A phenylalanine on a strand near the start of the target marks the site studied here, where that strand meets neighboring helices. The target is a bacterial addiction module toxin of the RelE/StbE family, and the binder is a nanobody. All structures and outcomes below are computed from a structural model and remain untested by experiment.

Target sequence: MTAYKFVTTTTFDKEFKKLDKNVQKIIAKYIKSNLINSTNPFLKGKALTANLKGIWRYRIMNYRLLVEIKEEKFIIKALSIGHRREIYNLK

Starting nanobody: QVQLAESGGGLVQPGGSLRLSCSASGGDFDKYSFGWYRQAPGKQRELVASIGPAAFGITNYADSVKGRFTISRDNVEKRVYLEMNNLKPEDTAVYYCNALRESEEYWGQGTQVTVSS

Numbering runs sequentially along each chain and follows no antibody convention. Initially, the binder's CDR2 loop covers the target's Phe6 and nearby helices, its framework meets the target's amino terminus, and CDR3 lies along the stretch from Lys5 to Asp13. Each round makes one or more substitutions in the running best, at first the starting nanobody.

## Round 1: Position 101

R101P replaces a CDR3 arginine that hydrogen-bonds to the target's Thr8 and Thr10 and forms a salt bridge with Asp13. It seems from the model that this substitution is highly unfavorable to binding, and it is discarded. No reliable pose emerges. Proline cannot donate hydrogen bonds and restricts the backbone, either of which could unseat the loop.

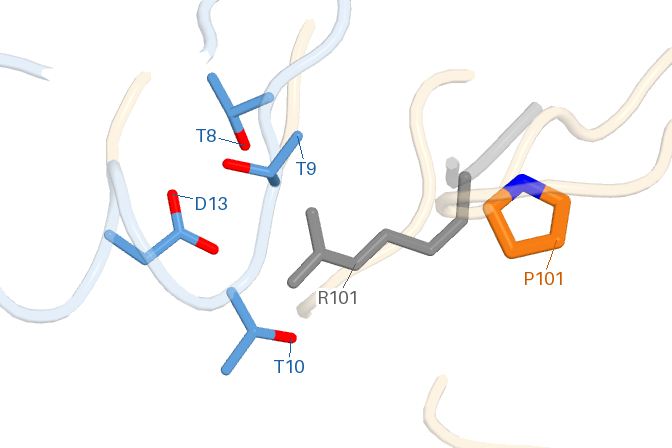
R101P is shown near Thr8, Thr9, Thr10 and Asp13, with the old side chain gray, the new one orange and the target's residues blue. Each close-up shows one of several predicted models, with close polar atoms joined by dashes; some don't hold up in repeat predictions, and the text doesn't count them.

## Round 2: Position 103

S103T alters a CDR3 serine with no steady target contact. There is reason to expect that binding becomes neither stronger nor weaker, and the running best stays. Threonine also makes no lasting contact, so its extra methyl group probably has little to act on.

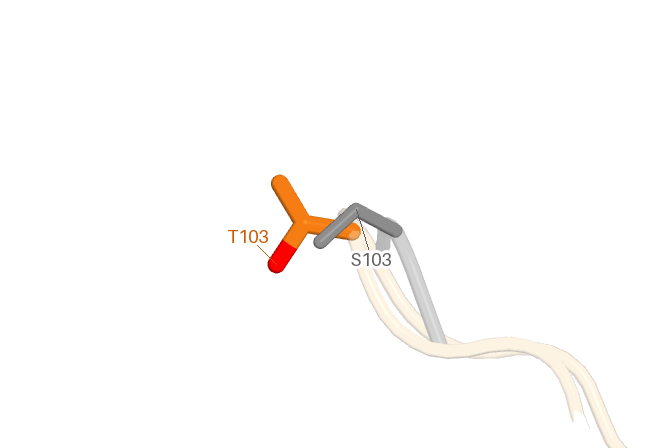
S103T is shown with no target residue close enough to draw.

## Round 3: Position 34

F34A shrinks a CDR1 phenylalanine that only grazes the target's Lys5. The predicted interface is plausibly less stable, and phenylalanine is retained. Alanine has no steady contact, and the binder's Arg101 loses a hydrogen bond to Thr8. The ring may support the nanobody's own fold, since its direct contact seems too slight to explain the result.

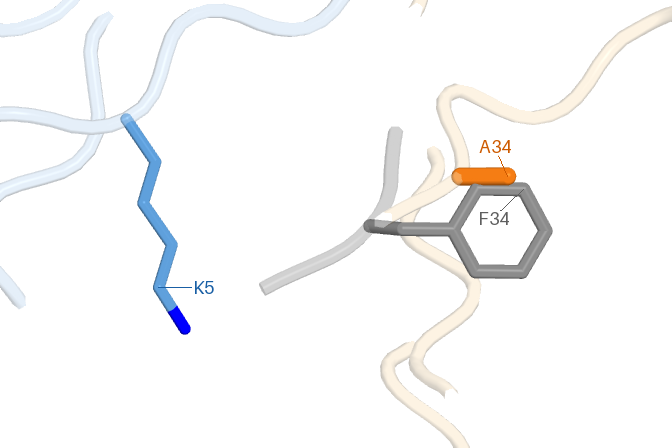
F34A is shown beside the target's Lys5.

## Round 4: Position 102

E102N replaces a CDR3 glutamate that rests against the target's Thr9 and hydrogen-bonds to the backbone and side chain of Thr10. In the running best, asparagine seems strongly unfavorable to predicted binding, and it is dropped. The model cannot place the variant with any certainty. A shorter, neutral side chain may fail to reach and hold Thr10 as glutamate does.

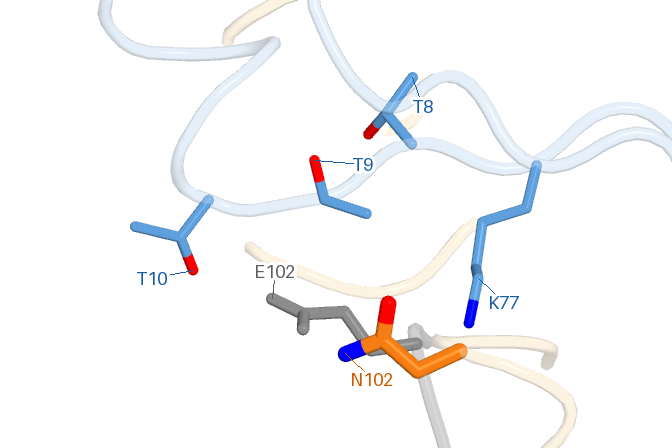
E102N is shown near the target's Thr8, Thr9, Thr10 and Lys77.

## Round 5: Position 31

K31Y exchanges a CDR1 lysine that brushes the target's Asp13. Binding is expected to be about as strong as before, so lysine stays. Tyrosine packs against Asp13, while the binder's Arg101 gives up hydrogen bonds to Thr8 and Thr10. The gain and the losses may cancel.

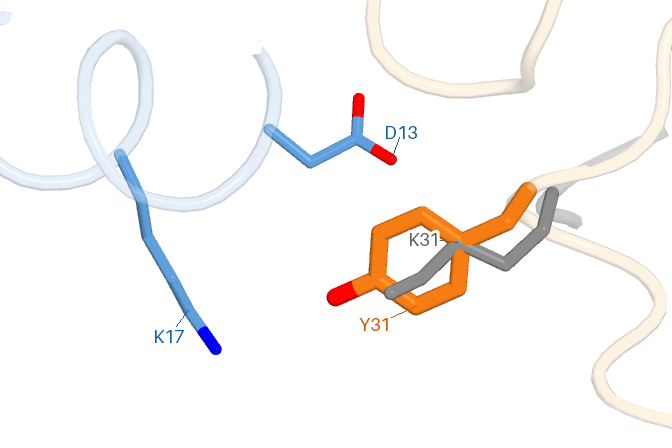
K31Y is shown near the target's Asp13 and Lys17.

## Round 6: Positions 33, 58 and 102

S33R, I58L and E102L enter together. The binder's Ser33, in CDR1, hydrogen-bonds to the backbone of the target's Phe6; Ile58, in CDR2, lies against Phe6, Lys32 and Ile36; and Glu102 holds Thr10. The modelled interface is plausibly far less stable, and none is kept. No dependable pose is found. Arginine may crowd the strand, and leucine at 102 lacks glutamate's polar tip, but the effects cannot be separated.

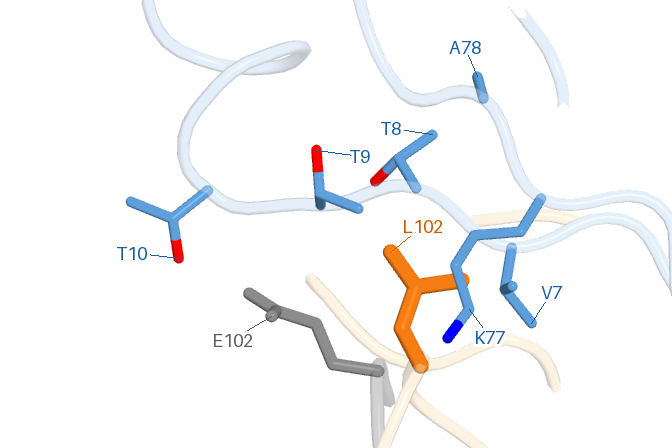
E102L, laid onto the earlier design's pose, is shown near the target's Thr8, Thr9, Thr10 and Lys77.

## Round 7: Positions 31, 56 and 102

K31M, F56L and E102D change the lysine beside the target's Asp13, the glutamate at Thr10, and a CDR2 phenylalanine nestled among the target's Phe6, Thr8, Phe12, Phe16 and Ala28. The combination appears unfavorable to binding in the model and is set aside.

The binder's Met31 packs against Asp13, Leu56 keeps the hydrophobic contacts but misses Thr8, and Asp102 trades Thr9 and Thr10 for a salt bridge with Lys77. Its Pro53 also shifts from Phe6 to Thr8, and Arg101 loses a hydrogen bond to Thr8 and its salt bridge with Asp13. A loosened CDR3 could explain the decline, although no single substitution can be blamed.

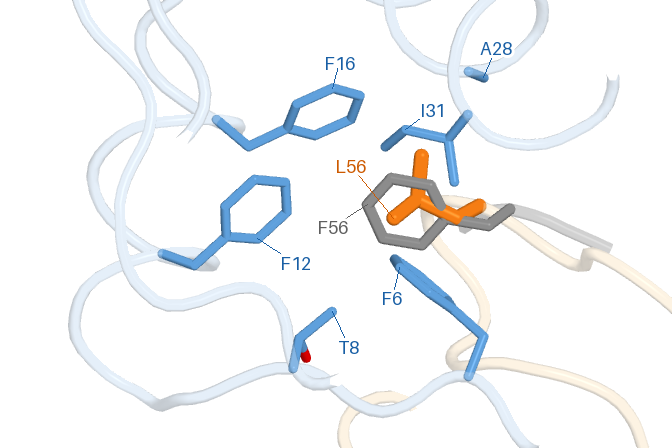
F56L is shown among the target's Phe6, Thr8, Phe12, Phe16, Ala28 and Ile31.

## Round 8: Position 59

T59L replaces a CDR2 threonine in faint contact with the target's Ile36 and Asn37. There is reason to expect weaker binding, and threonine remains. Leucine finds no steady partner, and the binder's Arg101 again loses a hydrogen bond to Thr8. That bond is also lost in round 5 without evident cost, so the contacts leave this result largely unexplained.

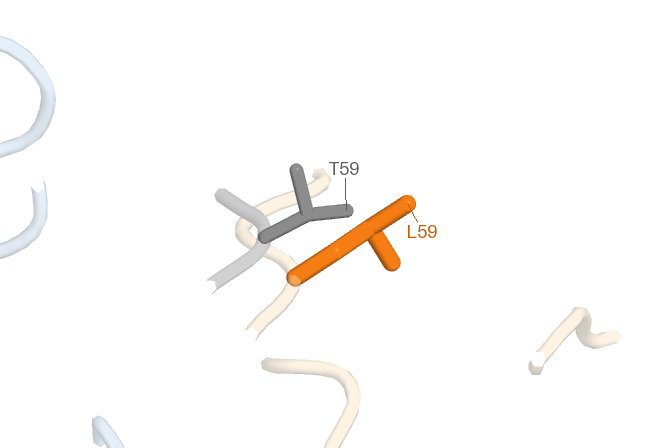
T59L is shown with no target residue within drawing range.

## Round 9: Position 100

L100E puts an acid in place of a CDR3 leucine that packs against the target's Lys5, Val7 and Ile75. The computed interface is plausibly more stable, and this variant becomes the running best. Glutamate forms a salt bridge with Lys5 and still lies against Val7. Pairing with the lysine's charge apparently outweighs the loss of the Ile75 contact and of a hydrogen bond from the binder's Arg101 to Thr8.

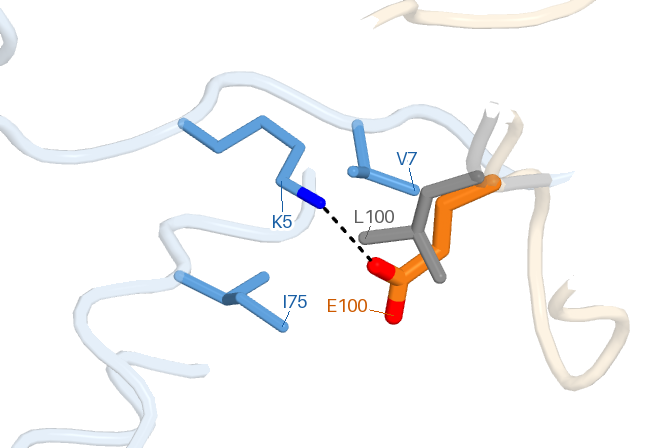
L100E is shown beside the target's Lys5, Val7 and Ile75.

## Round 10: Position 53

P53W replaces a CDR2 proline that rests on the target's Phe6. It seems that tryptophan is very unfavorable to predicted binding, and proline is kept. The variant has no convincing pose. The large ring may not fit beside Phe6, or the loop may need proline to hold its shape.

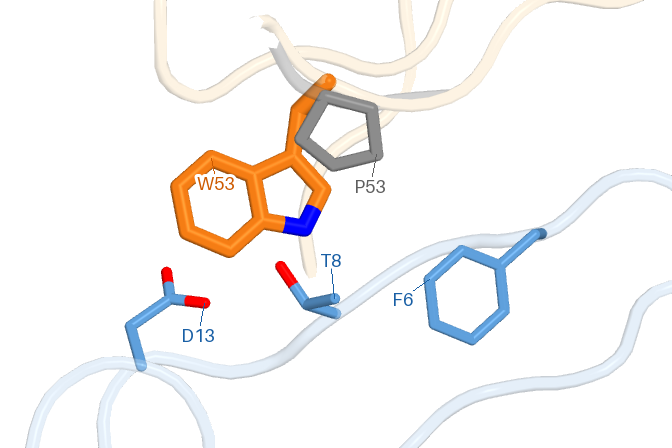
P53W, overlaid on the earlier design's pose, is shown near the target's Phe6, Thr8 and Asp13.

## Round 11: Position 56

F56N changes the CDR2 ring that now contacts the target's Phe6, Phe12, Phe16 and Ala28. Binding is expected to be much weaker, and the substitution is rejected. The model settles on no trustworthy arrangement. A small polar amide would probably leave this hydrophobic pocket underfilled while paying a cost to shed its water.

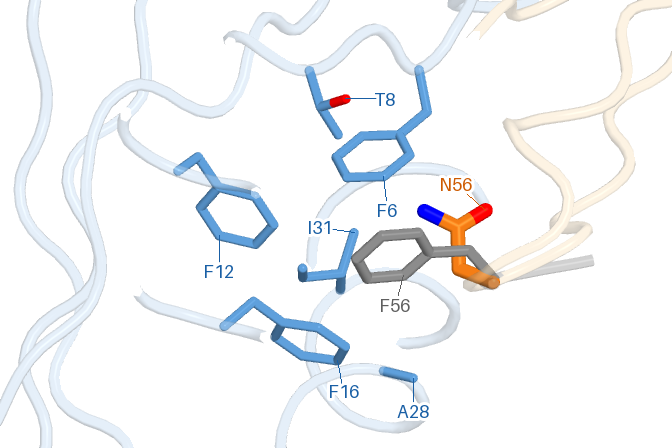
F56N, laid onto the earlier design's pose, is shown among the target's Phe6, Phe12, Phe16 and Ala28.

## Round 12: Position 33

S33W enlarges the CDR1 serine, which in the running best lies against the target's Lys5 and Val7 and hydrogen-bonds to the Phe6 backbone. The predicted interface is plausibly much less stable, so serine stays. No firm pose results. Serine sits close to the strand, where there is probably no room for tryptophan.

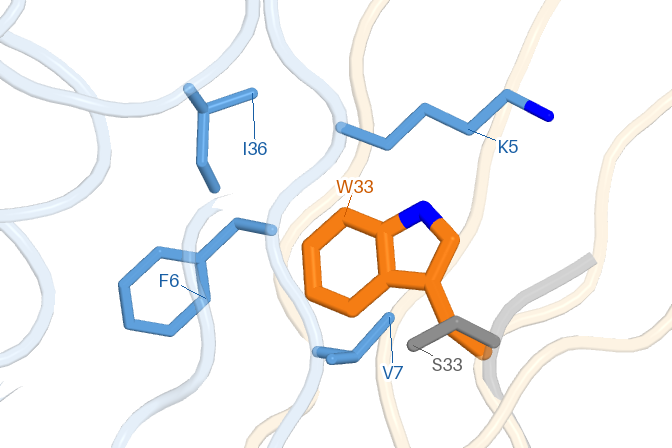
S33W is shown near the target's Lys5, Phe6, Val7 and Ile36.

## Round 13: Positions 33, 56 and 98

S33E, F56Y and N98V alter the serine against the target's strand, the ring in its hydrophobic pocket, and a CDR3 asparagine that hydrogen-bonds to its Lys5. Together they seem highly unfavorable to modelled binding, and the running best is unchanged. The complex cannot be placed reliably. Glutamate may be too long for position 33, and valine cannot replace asparagine's hydrogen bond, but this round isolates none of the three.

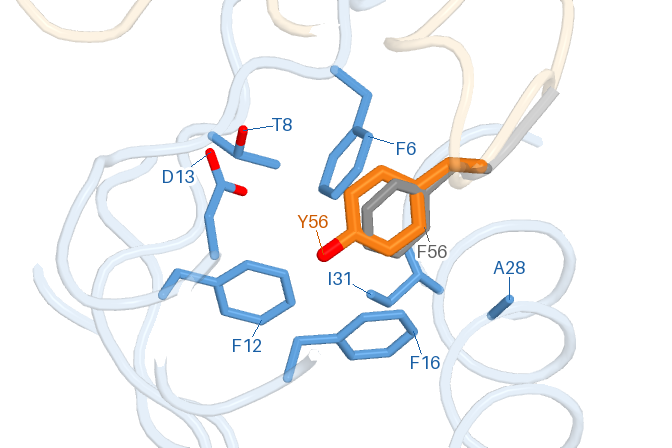
F56Y, overlaid on the earlier design's pose, is shown near the target's Phe6, Phe12, Asp13 and Phe16.

## Round 14: Positions 31, 58 and 105

K31G, I58V and E105N each shorten a side chain. The binder's Lys31 skims the target's Thr8 and Asp13, Ile58 packs against Phe6, Ile31, Lys32 and Ile36, and Glu105 in CDR3 grazes Lys73. There is reason to expect far weaker binding, and all three are discarded.

Gly31 remains marginal, Asn105 has no steady contact, and Val58 keeps only Lys32 and Ile36. The binder's Phe56 gains the target's Ile31, but Pro53 leaves Phe6 and the framework's Tyr37 loses its hydrogen bond to Lys5. Thinner packing around Phe6 is a possible cause, though valine is not tested alone.

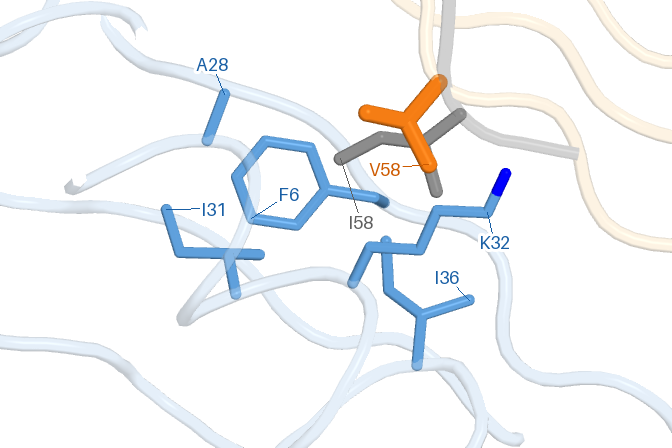
I58V is shown near the target's Phe6, Ala28, Ile31, Lys32 and Ile36.

## Round 15: Position 101

R101H replaces the CDR3 arginine, which now hydrogen-bonds to the target's Thr10 and pairs with Asp13. The modelled interface is plausibly more stable, and histidine joins Glu100 in the running best. Its ring packs against Thr9 and Thr10 and hydrogen-bonds to Asp13. The salt bridge thus appears dispensable, perhaps because a compact ring fits the threonines while still offering a polar partner, which proline cannot.

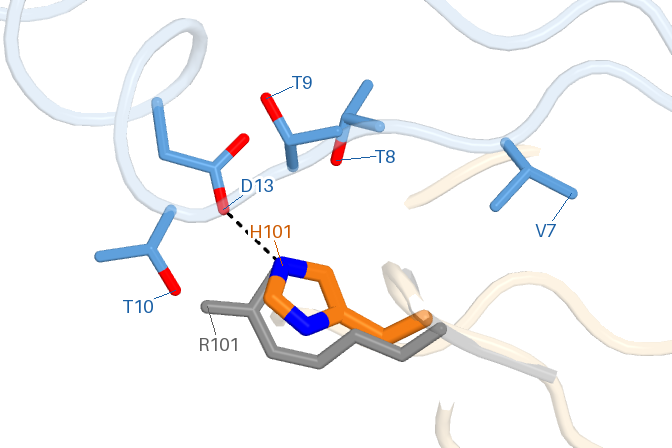
R101H is shown near the target's Thr8, Thr9, Thr10 and Asp13.

## Round 16: Position 100

E100W replaces the CDR3 glutamate that pairs with the target's Lys5 and touches Val7. Tryptophan seems strongly unfavorable to predicted binding, and glutamate is retained. No credible pose is obtained. Because leucine is accommodated here without a charge, bulk probably adds to the cost of losing the salt bridge.

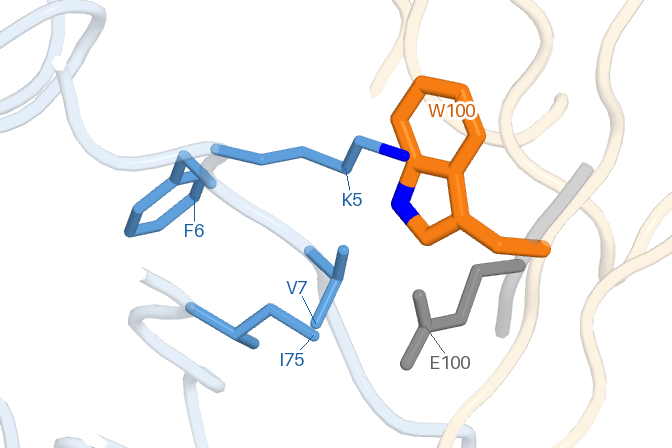
E100W is shown near the target's Lys5, Phe6, Val7 and Ile75.

## Round 17: Positions 52, 55 and 56

G52A, A55I and F56Y all fall in CDR2. The binder's Gly52 just reaches the target's Phe6, Ala55 has no steady contact, and Phe56 sits among Phe6, Phe12, Phe16 and Ala28. There is reason to expect stronger binding, and all three are carried forward.

Ala52 remains marginal, while Ile55 packs against the target's Phe16 and Lys17. Tyr56 keeps the aromatic neighbors, exchanges Ala28 for Thr8 and hydrogen-bonds to Asp13, and the binder's Pro53 loses Phe6. Wider coverage of the helix and the new hydrogen bond may both help, but the credit cannot be divided. Tyrosine's presence here suggests that the result of round 13 owes more to S33E or N98V, although the background differs.

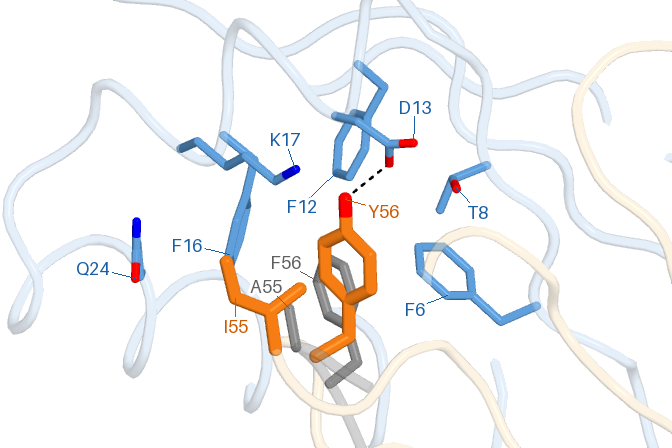
F56Y and A55I are shown near the target's Phe6, Thr8, Phe12, Asp13, Phe16 and Lys17.

## What the predictions favor

The best design overall carries G52A, A55I, F56Y, L100E and R101H. It is predicted to bind far better than the starting nanobody, through an interface the model places with confidence.

Final nanobody: QVQLAESGGGLVQPGGSLRLSCSASGGDFDKYSFGWYRQAPGKQRELVASIAPAIYGITNYADSVKGRFTISRDNVEKRVYLEMNNLKPEDTAVYYCNAEHESEEYWGQGTQVTVSS

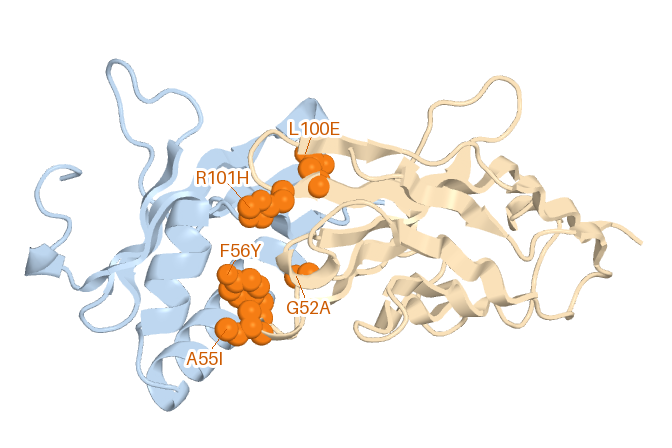
The whole final complex is shown with the target pale blue, the binder pale orange and the side chains that differ from the start as orange spheres.

The predictions favor an aromatic ring at binder position 56, in the pocket formed by the target's Phe6, Phe12 and Phe16, with isoleucine alongside at 58. Tyrosine at 56 and isoleucine at 55 extend the contact along the helix, although they are favored only as a group with Ala52. The target's Lys5 is best met by glutamate at 100, accompanied by hydrogen bonds from the binder's Tyr37 and Asn98. The target's stretch from Thr8 to Asp13 suits histidine at 101 and glutamate at 102, while its strand backbone accepts a small serine at 33. The framework's Leu47 and Asn60 complete the interface near the target's amino terminus.

The changes to avoid, by the same predictions, are tryptophan at binder positions 33, 53 or 100, a small polar residue at 56, proline at 101 and asparagine at 102. Every variant that replaces Ser33 or Glu102 fares worse, though several carry other substitutions. The binder's Phe34 and Thr59 also appear worth keeping despite their slight contacts, whereas the single substitutions at 31 and 103 make little predicted difference.